Mutating a minibinder against a plant THAP4-like beta-barrel

The binder covered a patch of hydrophobic beta-strand side chains and the loops around them on a THAP4-like heme-binding beta-barrel domain-containing protein from flowering plants (Mesangiospermae). All structures and binding outcomes here were computed predictions, with nothing measured in an assay.

Target sequence: MVHPAVKPLSDLIGTWKGEGEGFFPTISSFNYSEELQFTHSPNKPVIAYSQKTWNLKSGQPMHSESGYWRPKPDGTIEVVIAQSTGLVEVQKGTYDMKEGVVKLKSELVGNASKVKEITRVFKVENCELSYAVEMATSLTDLQPHLTASLKKQALGCHLITGDITTYTTSQAHFLTNKYDTEC

Starting binder, 64 residues: MTEEQREFFRFSAFVLYLAFGDDEAEIRRRVKANAREAGLGSPEFRREIDDLIREFFAEQRARR

Structure prediction before any mutation:
């Protein structure tokens, strides 16, 4: 059950996995794998958000963050984020789920020695999610920093995605009797 | 250190720099901790991390 305030963002709910690219003037570009999770409580107008990244080839953990997305009925949204480094963001913006877009701009960036502003744009269509993050620092105006493309994950087991509905009950499992010659 | 490892640890330093700024000692400590968690804690690897962090901060100072 999805709270009415969360319902417009229902397409976000779930687990997303994919790949991204990071860049900034002072570093070479780099690639990462990423997992995003959006979950909700049926009784509350809030979406729990978590993000983890790993080096694309080695699998070593790189960065993580978590927070809450707090949509309002008027099409505005607040997102609060804590990054694993201790950097915190209060993001505000709008959502338009007919276009599948959420646009955020930081109102506050705290515990941040070098960061002045962060913007985040999310695009959701079907089972695909993409985002772009721009960042301004003490030395630079807003410029592109991160982009990623992710796909929505089914249930946690791929074996069940094909025939789970035919095997959801133990009675159905016994009735199929799974080709006695095999097992 | 491979080129992919160098890119990874340079990015790790950059992300920490956004939060901790010019606190080189703290950033060095955290990058070394990340390396140890990845099984890259040899004395040789720690020296390579030291060089990487020194180079990173020299670049940040040059941009001022």
């Amino acid at each position: 059950m999805v709270h009415p305030a969360v319902k417009p963002l229902s397409d976000l709910i779930g687990t997303w996995k994919g790949e991204g690219e990071g860049f900034f003037p002072t570093i070479s570009s780099f690639n990462y794998s990423e997992e995003l999770q959006f979950t909700h409580s049926p009784n509350k107008p809030v979406i729990a958000y978590s993000q983890k990244t790993w080096n694309l080839k080695s699998g070593q953990p790189m960065h993580s963050e978590s927070g809450y997305w707090r949509p309002k009925p008027d099409g505005t949204i607040e997102v609060v984020i804590a990054q694993s480094t201790g950097l915190v963001e209060v993001q505000k913006g709008t959502y338009d789920m007919k276009e599948g877009v959420v646009k955020l701009k930081s109102e506050l960036v705290g515990n941040a020695s070098k960061v002045k502003e962060i913007t985040r744009v999310f695009k959701v269509e079907n089972c695909e999610l993409s985002y772009a993050v721009e960042m301004a620092t003490s030395l630079t105006d807003l410029q592109p920093h991160l982009t990623a493309s992710l796909k929505k994950q089914a249930l946690g087991c791929h074996l069940i995605t094909g025939d789970i509905t035919t095997y959801t009950t133990s009675q159905a499992h016994f009735l199929t009797n799974k080709y006695d010659t095999e097992c | 250190m491979t080129e992919e490892q160098r890119e990874f640890f340079r990015f790790s330093a950059f992300v920490l720099y956004l939060a901790f700024g010019d606190d080189e000692a703290e950033i060095r400590r955290r990058v070394k901790a990340n390396a140890r968690e990845a099984g890259l804690g040899s004395p040789e690897f720690r020296r390579e991390i030291d060089d990487l962090i020194r180079e990173f901060f020299a670049e940040q100072r040059a941009r001022r």

The first of the binder's three helices supplied most of the starting interface. Its Phe8, Phe11, Phe14 and Leu18 formed a nonpolar stripe, and its far end hydrogen-bonded to the backbone of target Ser113 and Lys114. Helix 2 met target Gln60, and helix 3 reached target Thr26. Each mutant was made from, and compared with, the best design up to that point, the current lead.

1. In the E7W+A19G+D22L mutant, predicted recognition of the target was poorer. Binder Glu7 had grazed target Ser29, Ala19 had bonded to the Ser113 backbone, and Asp22 had formed a salt bridge with Lys114. The mutant could not be placed reliably, but leucine cannot keep that bridge, and glycine may have loosened the helix end.

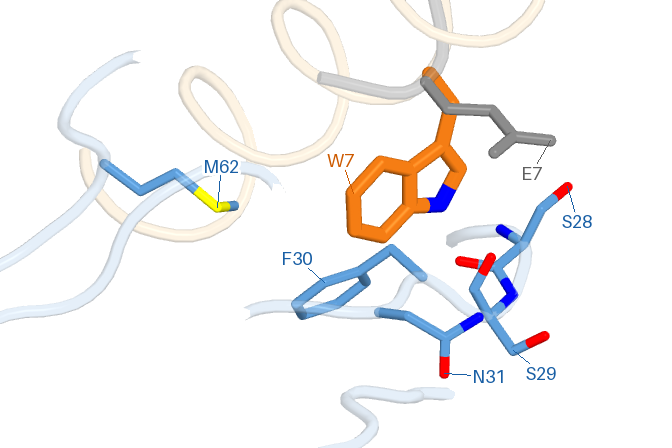
E7W laid onto the earlier pose near target Ser28, Ser29 and Phe30, with the old side chain gray, the new one orange and target residues blue. Each close-up shows one of several predicted models, with close polar atoms joined by dashes; a bond that most other predictions lack is treated as absent in the text.

2. Y17D+F20S+N34L greatly weakened predicted binding. Binder Tyr17 had rested against target Lys114, Phe20 had brushed Thr85 and Ser113, and the Asn34 backbone had bonded to target Gln60. No dependable pose emerged. Trading two aromatic rings for small polar groups with low helix propensity may have destabilized helix 1.

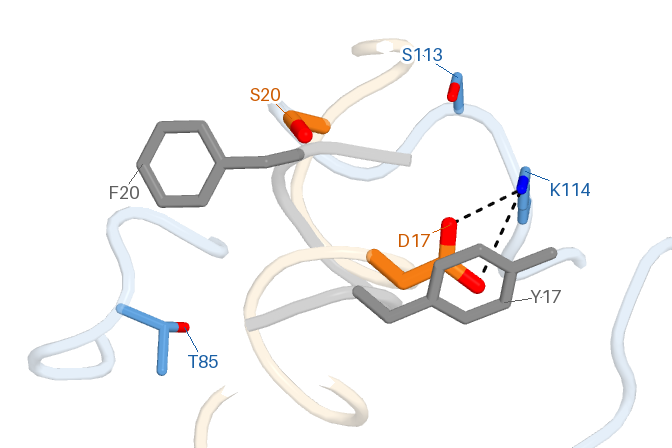
Y17D and F20S beside target Thr85, Ser113 and Lys114.

3. E4D+F8L+D22W+A38Q was flagged for a predicted loss of affinity. Binder Glu4 and Asp22 had paired with target Lys57 and Lys114, while Phe8 lay on Asn55, Gln60 and Met62, and Ala38 on that same glutamine. The new arrangement was uncertain; disturbed charge pairs and the missing ring were both plausible causes.

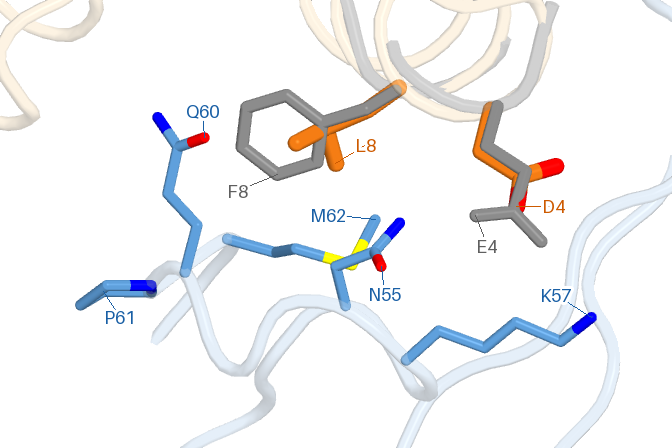
F8L and E4D laid onto the earlier pose near target Asn55, Lys57, Gln60 and Met62.

4. The modelled interaction with the target suffered badly in the F8Y+A38Y mutant. Binder Phe8 and Ala38 had both leaned on target Gln60. Adding a hydroxyl to one and a whole phenol to the other may have crowded that corner, although there was no trustworthy pose to check.

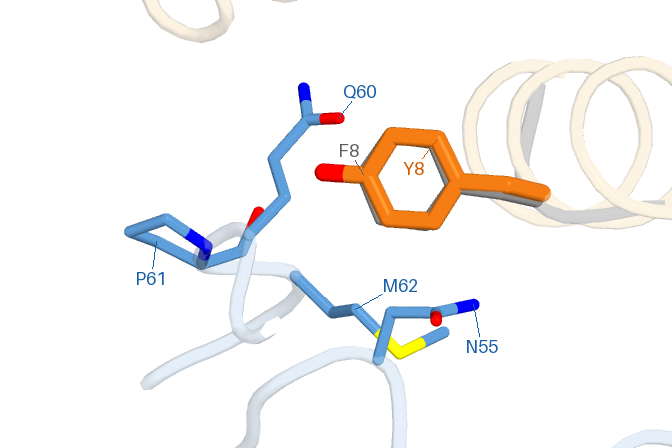
F8Y laid onto the earlier pose near target Asn55, Gln60, Pro61 and Met62.

5. With E4D+F11S+F20Y+A38F, predicted recognition was far poorer. Binder Phe11 had covered target Ile27, Phe30 and Met62, a greasy surface that serine would match poorly. The complex was left undefined, so a shorter reach toward target Lys57 or added bulk against target Gln60 could also have contributed.

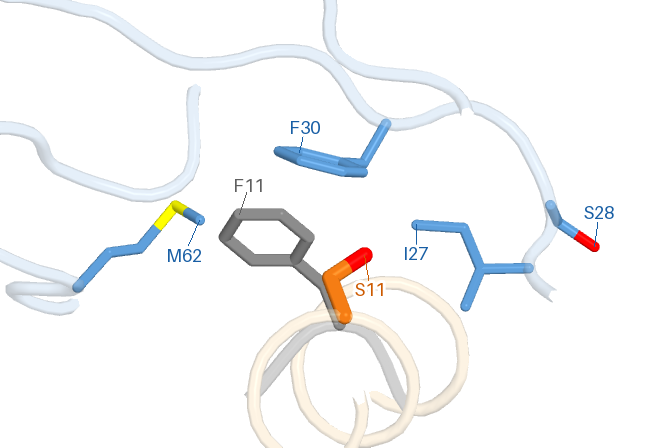
F11S beside target Ile27, Phe30 and Met62.

6. F14L alone weakened predicted binding. Binder Phe14 had nestled among target Phe24, Ile27 and Met135, and with leucine the binder found no convincing placement. Since leucine is also hydrophobic and favors helices, the ring's size or flat shape probably mattered here.

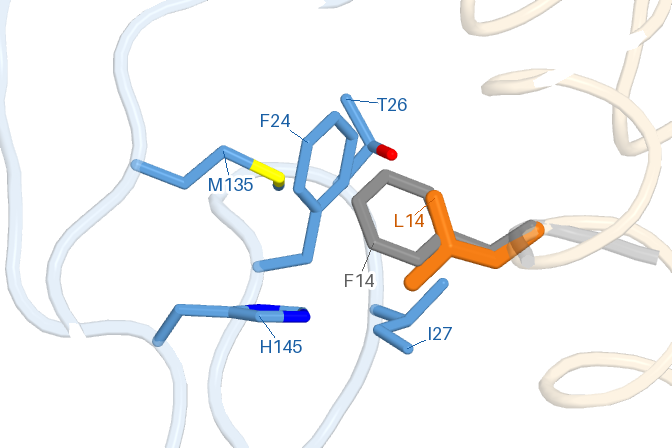
F14L among target Phe24, Ile27, Met135 and His145.

7. Y17A+L18K+F20W+R63V registered a large predicted loss of affinity. Binder Leu18 had sat against target Val115 and Met135, Tyr17 against Lys114, and Arg63 against Thr26. Burying a lysine charge at position 18 looked costly, but the accompanying mutations and an unreliable pose prevented firm attribution.

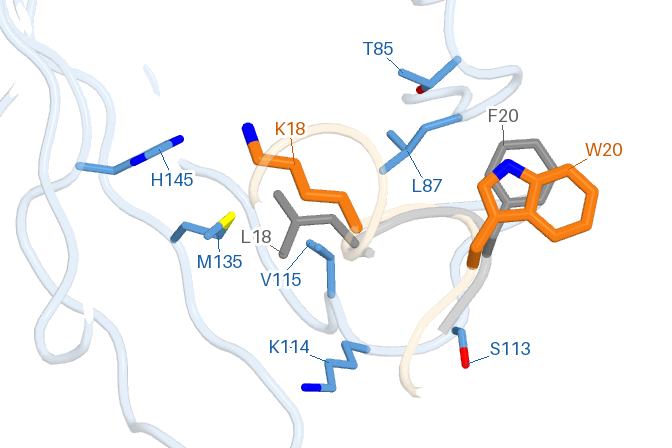
L18K and F20W near target Thr85, Ser113, Val115 and Met135.

8. The computed interaction suffered with E7Y+E59Q. Binder Glu7 had only skimmed target Ser29, and Glu59 had no consistent partner on the target. The mutant's placement was uncertain, and those sparse contacts did not explain the loss.

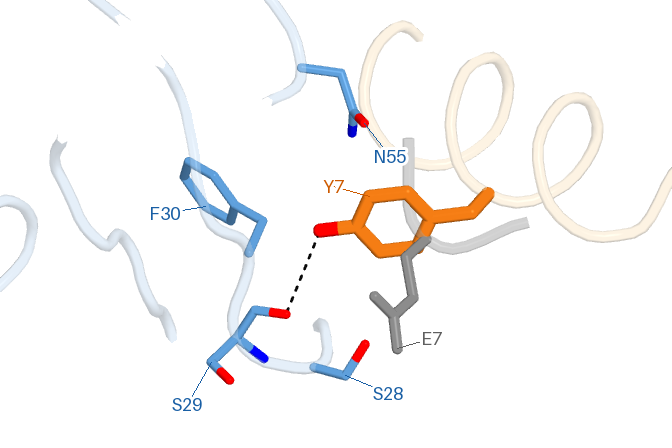
E7Y near target Ser28, Ser29 and Phe30.

9. In the F11V+F20Y mutant, predicted recognition was better, and it became the current lead. Binder Val11 kept target Phe30 and Met62 but gave up Ile27, while Tyr20 stayed as marginal to Thr85 and Ser113 as phenylalanine had been. A smaller but still nonpolar residue at position 11 may have seated the helix better, though neither mutation was tested alone.

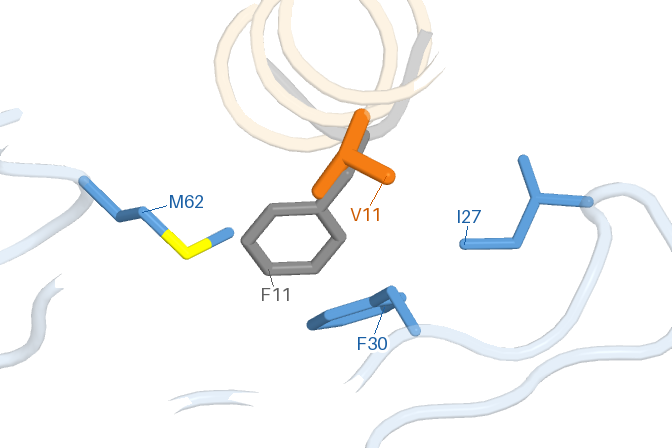
F11V facing target Ile27, Phe30 and Met62.

10. E4K+A19K+Y20W weakened predicted binding. Binder Lys19 kept the backbone bond to target Ser113 and added contact with Thr85 and a hydrogen bond to Asn111, whereas Trp20 merely brushed Ser113. Binder Lys4 still lay against target Lys57, so repulsion between like charges may have outweighed the additions.

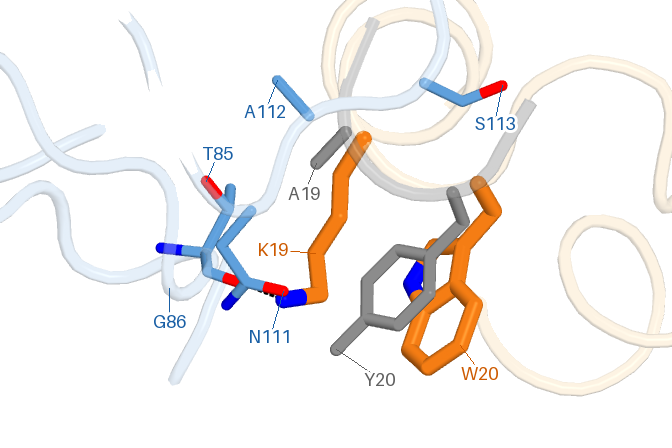
A19K and Y20W near target Thr85, Asn111 and Ser113.

11. V15A brought a predicted gain in affinity and was carried forward. Binder Val15 had grazed target His63 and Thr85; alanine grazed only Thr85, and neighboring binder Leu16 now packed against that threonine. Less bulk may have let helix 1 settle, and alanine's stronger helix preference could have helped.

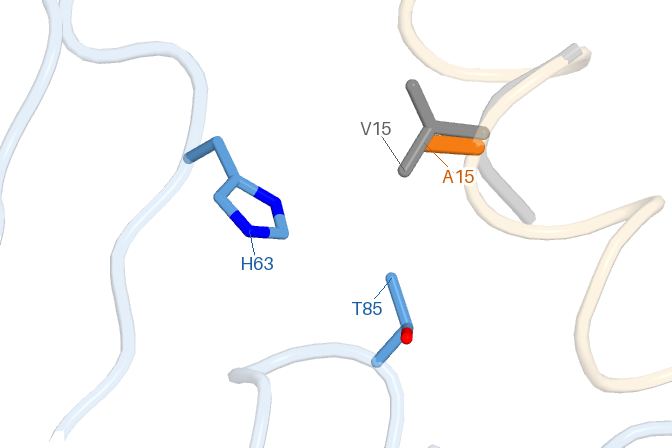
V15A beside target His63 and Thr85.

12. The modelled interaction benefited from E7R+R10E+V11A+L40E, which became the current lead. Where binder Arg10 had scarcely reached target Ile27, Glu10 packed against it and hydrogen-bonded to both the backbone and side chain of Ser28. Binder Arg7 also met Ser28, Ala11 kept Phe30 but lost Met62, and Glu40 made no lasting contact. Elsewhere, binder Glu4 engaged target Asn55 and Lys57 and Phe14 gained His145, while Phe8 left Pro61 and Leu16 left Thr85. The Glu10 bonds offered an attractive explanation, but were never isolated.

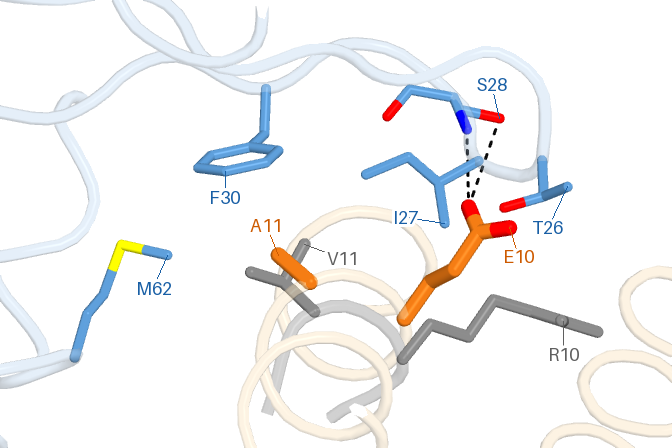
V11A and R10E against target Ile27, Ser28, Phe30 and Met62.

13. For F14Y+A19E+R64K, predicted recognition was far poorer. Binder Phe14 had been surrounded by target Phe24, Ile27, Met135 and His145, with Ala19 against Thr85 and Arg64 against Leu139. No credible pose remained. A hydroxyl in that pocket or a carboxylate near Thr85 might have been hard to bury.

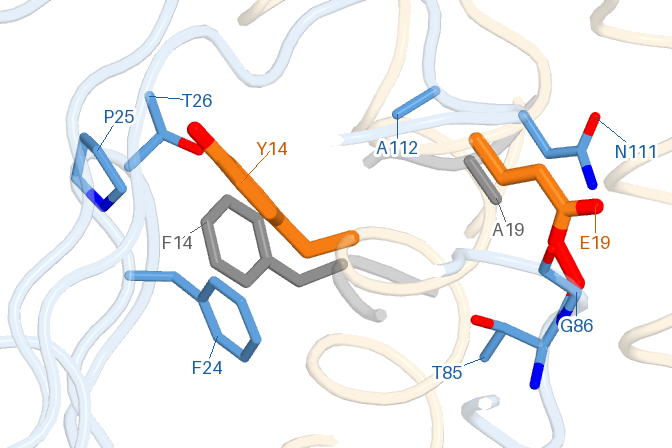
F14Y and A19E near target Phe24, Pro25, Thr85 and Asn111.

14. E4N+R7Q+N34K strengthened predicted binding, and all three mutations were kept. Binder Asn4 preserved the contacts with target Asn55 and Lys57, suggesting that an acid was unnecessary there. Binder Gln7 left Ser28 and only skimmed Ser29 and Phe30. Binder Lys34 retained its backbone bond to target Gln60 and added a hydrogen bond to the Pro61 backbone, a possible source of the gain.

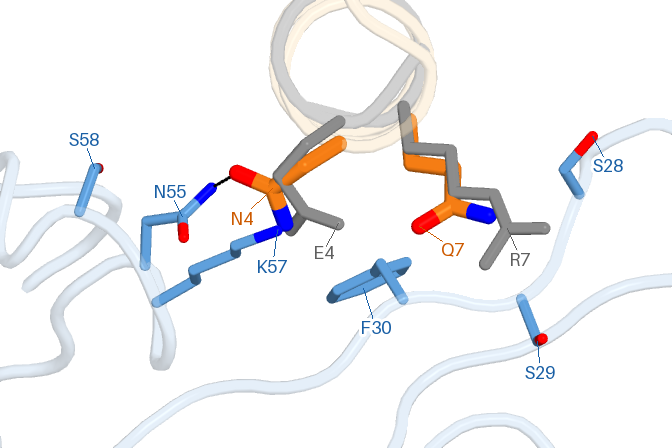
E4N and R7Q near target Ser28, Ser29, Asn55 and Lys57.

15. A11I+Y17F+A19S+D22N was flagged for a predicted drop in affinity. Binder Ile11 and Phe17 still met target Phe30 and Lys114, and Ser19 added bonds to the Thr85 and Asn111 backbones. However, binder Asn22 reduced the Lys114 salt bridge to a hydrogen bond, Asn4 lost Asn55 and Lys57, and Glu10 lost Ile27. The missing charge, or isoleucine nudging the helix outward, may have been responsible.

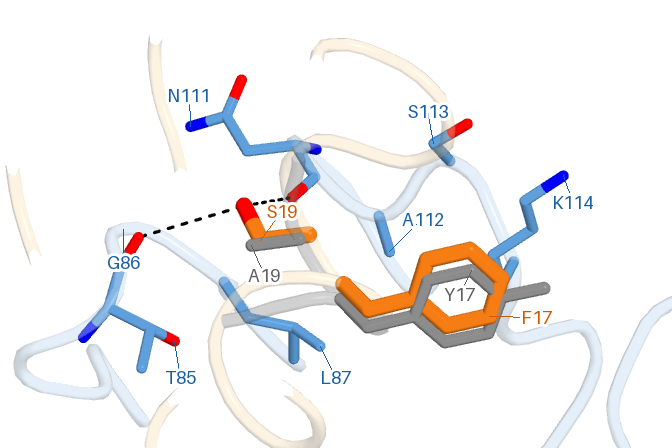
A19S and Y17F beside target Thr85, Asn111, Ser113 and Lys114.

16. The computed interaction suffered severely with L18A+D22E+Q60H+R64Y. Binder Ala18 kept its backbone bonds but no longer reached target Val115 or Met135. Binder Glu22 preserved the Lys114 salt bridge, His60 lost a bond to the Thr26 backbone, and Tyr64 exchanged Leu139 contact for a hydrogen bond to Lys114. The space vacated by leucine seemed the likeliest cause.

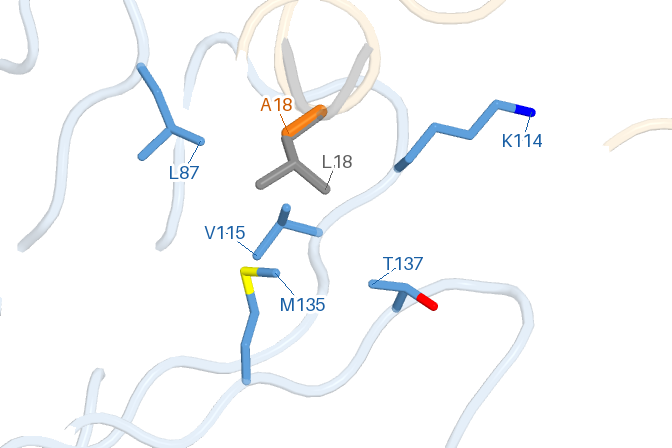
L18A facing target Leu87, Val115 and Met135.

17. In the Y17Q+L18Q+A19I mutant, predicted recognition was much poorer. Binder Gln17 still lay along target Lys114, but Gln18 lost Met135 while keeping Val115. Binder Ile19 touched Thr85 and Leu87 in place of its Ser113 backbone bond, and binder Gln60 lost its hydrogen bonds to target Thr26. Polarity at position 18 and branched bulk at 19 may both have spoiled the fit.

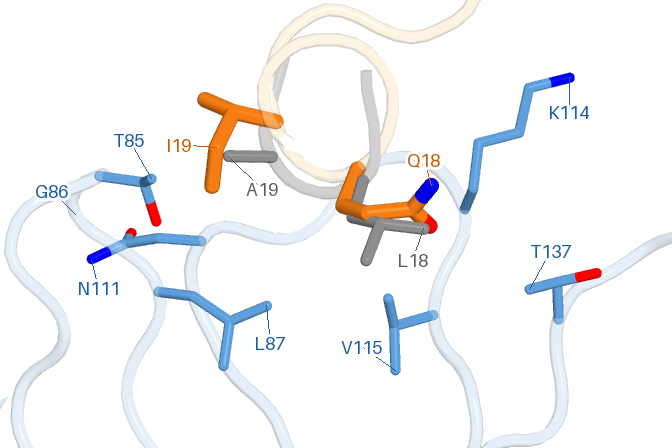
L18Q and A19I near target Thr85, Leu87 and Val115.

18. R63Q left predicted binding about as it was, and the current lead stayed. Binder Gln63 rested on target Thr26 just as arginine had, suggesting that this contact did not need a positive charge.

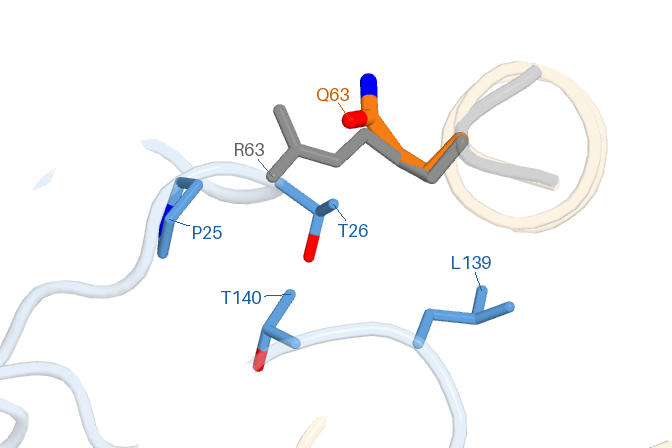
R63Q near target Pro25, Thr26 and Leu139.

The best design overall was mutant 14, predicted to bind far better than the start. It carried E4N+E7Q+R10E+F11A+V15A+F20Y+N34K+L40E.

Final sequence: MTENQRQFFEASAFALYLAYGDDEAEIRRRVKAKAREAGEGSPEFRREIDDLIREFFAEQRARR

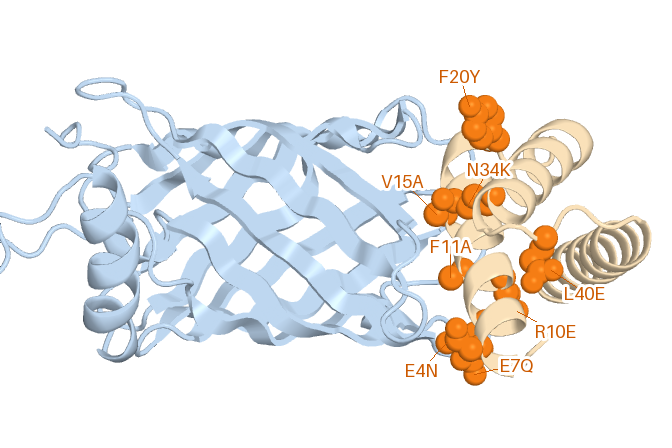
The final complex, with the target pale blue, the binder pale orange and side chains that differ from the start as orange spheres.

For this target, the predictions favored a helix with firm hydrophobic anchors: binder Phe14 among target Phe24, Ile27, Met135 and His145, Leu18 on Val115 and Met135, and Phe8 on Asn55, Gln60 and Met62. Of these, only Phe14 was probed alone. Between the anchors, they favored alanine at binder positions 11, 15 and 19, probably allowing close approach while preserving the backbone bonds to target Ser113 and Lys114.

Around that core, the preferred design used polar partners: binder Asn4 with target Asn55, Glu10 with Ser28, Asp22 with Lys114, Lys34 with Pro61, and binder Gln60 with target Thr26. Binder Tyr17 lay along target Lys114, and position 63 tolerated glutamine. The predictions disfavored replacing Phe14, shrinking Leu18 or making it polar, removing the acid at binder position 22, and enlarging Ala19 or Ala38, although most of those warnings came from mutants with several changes at once.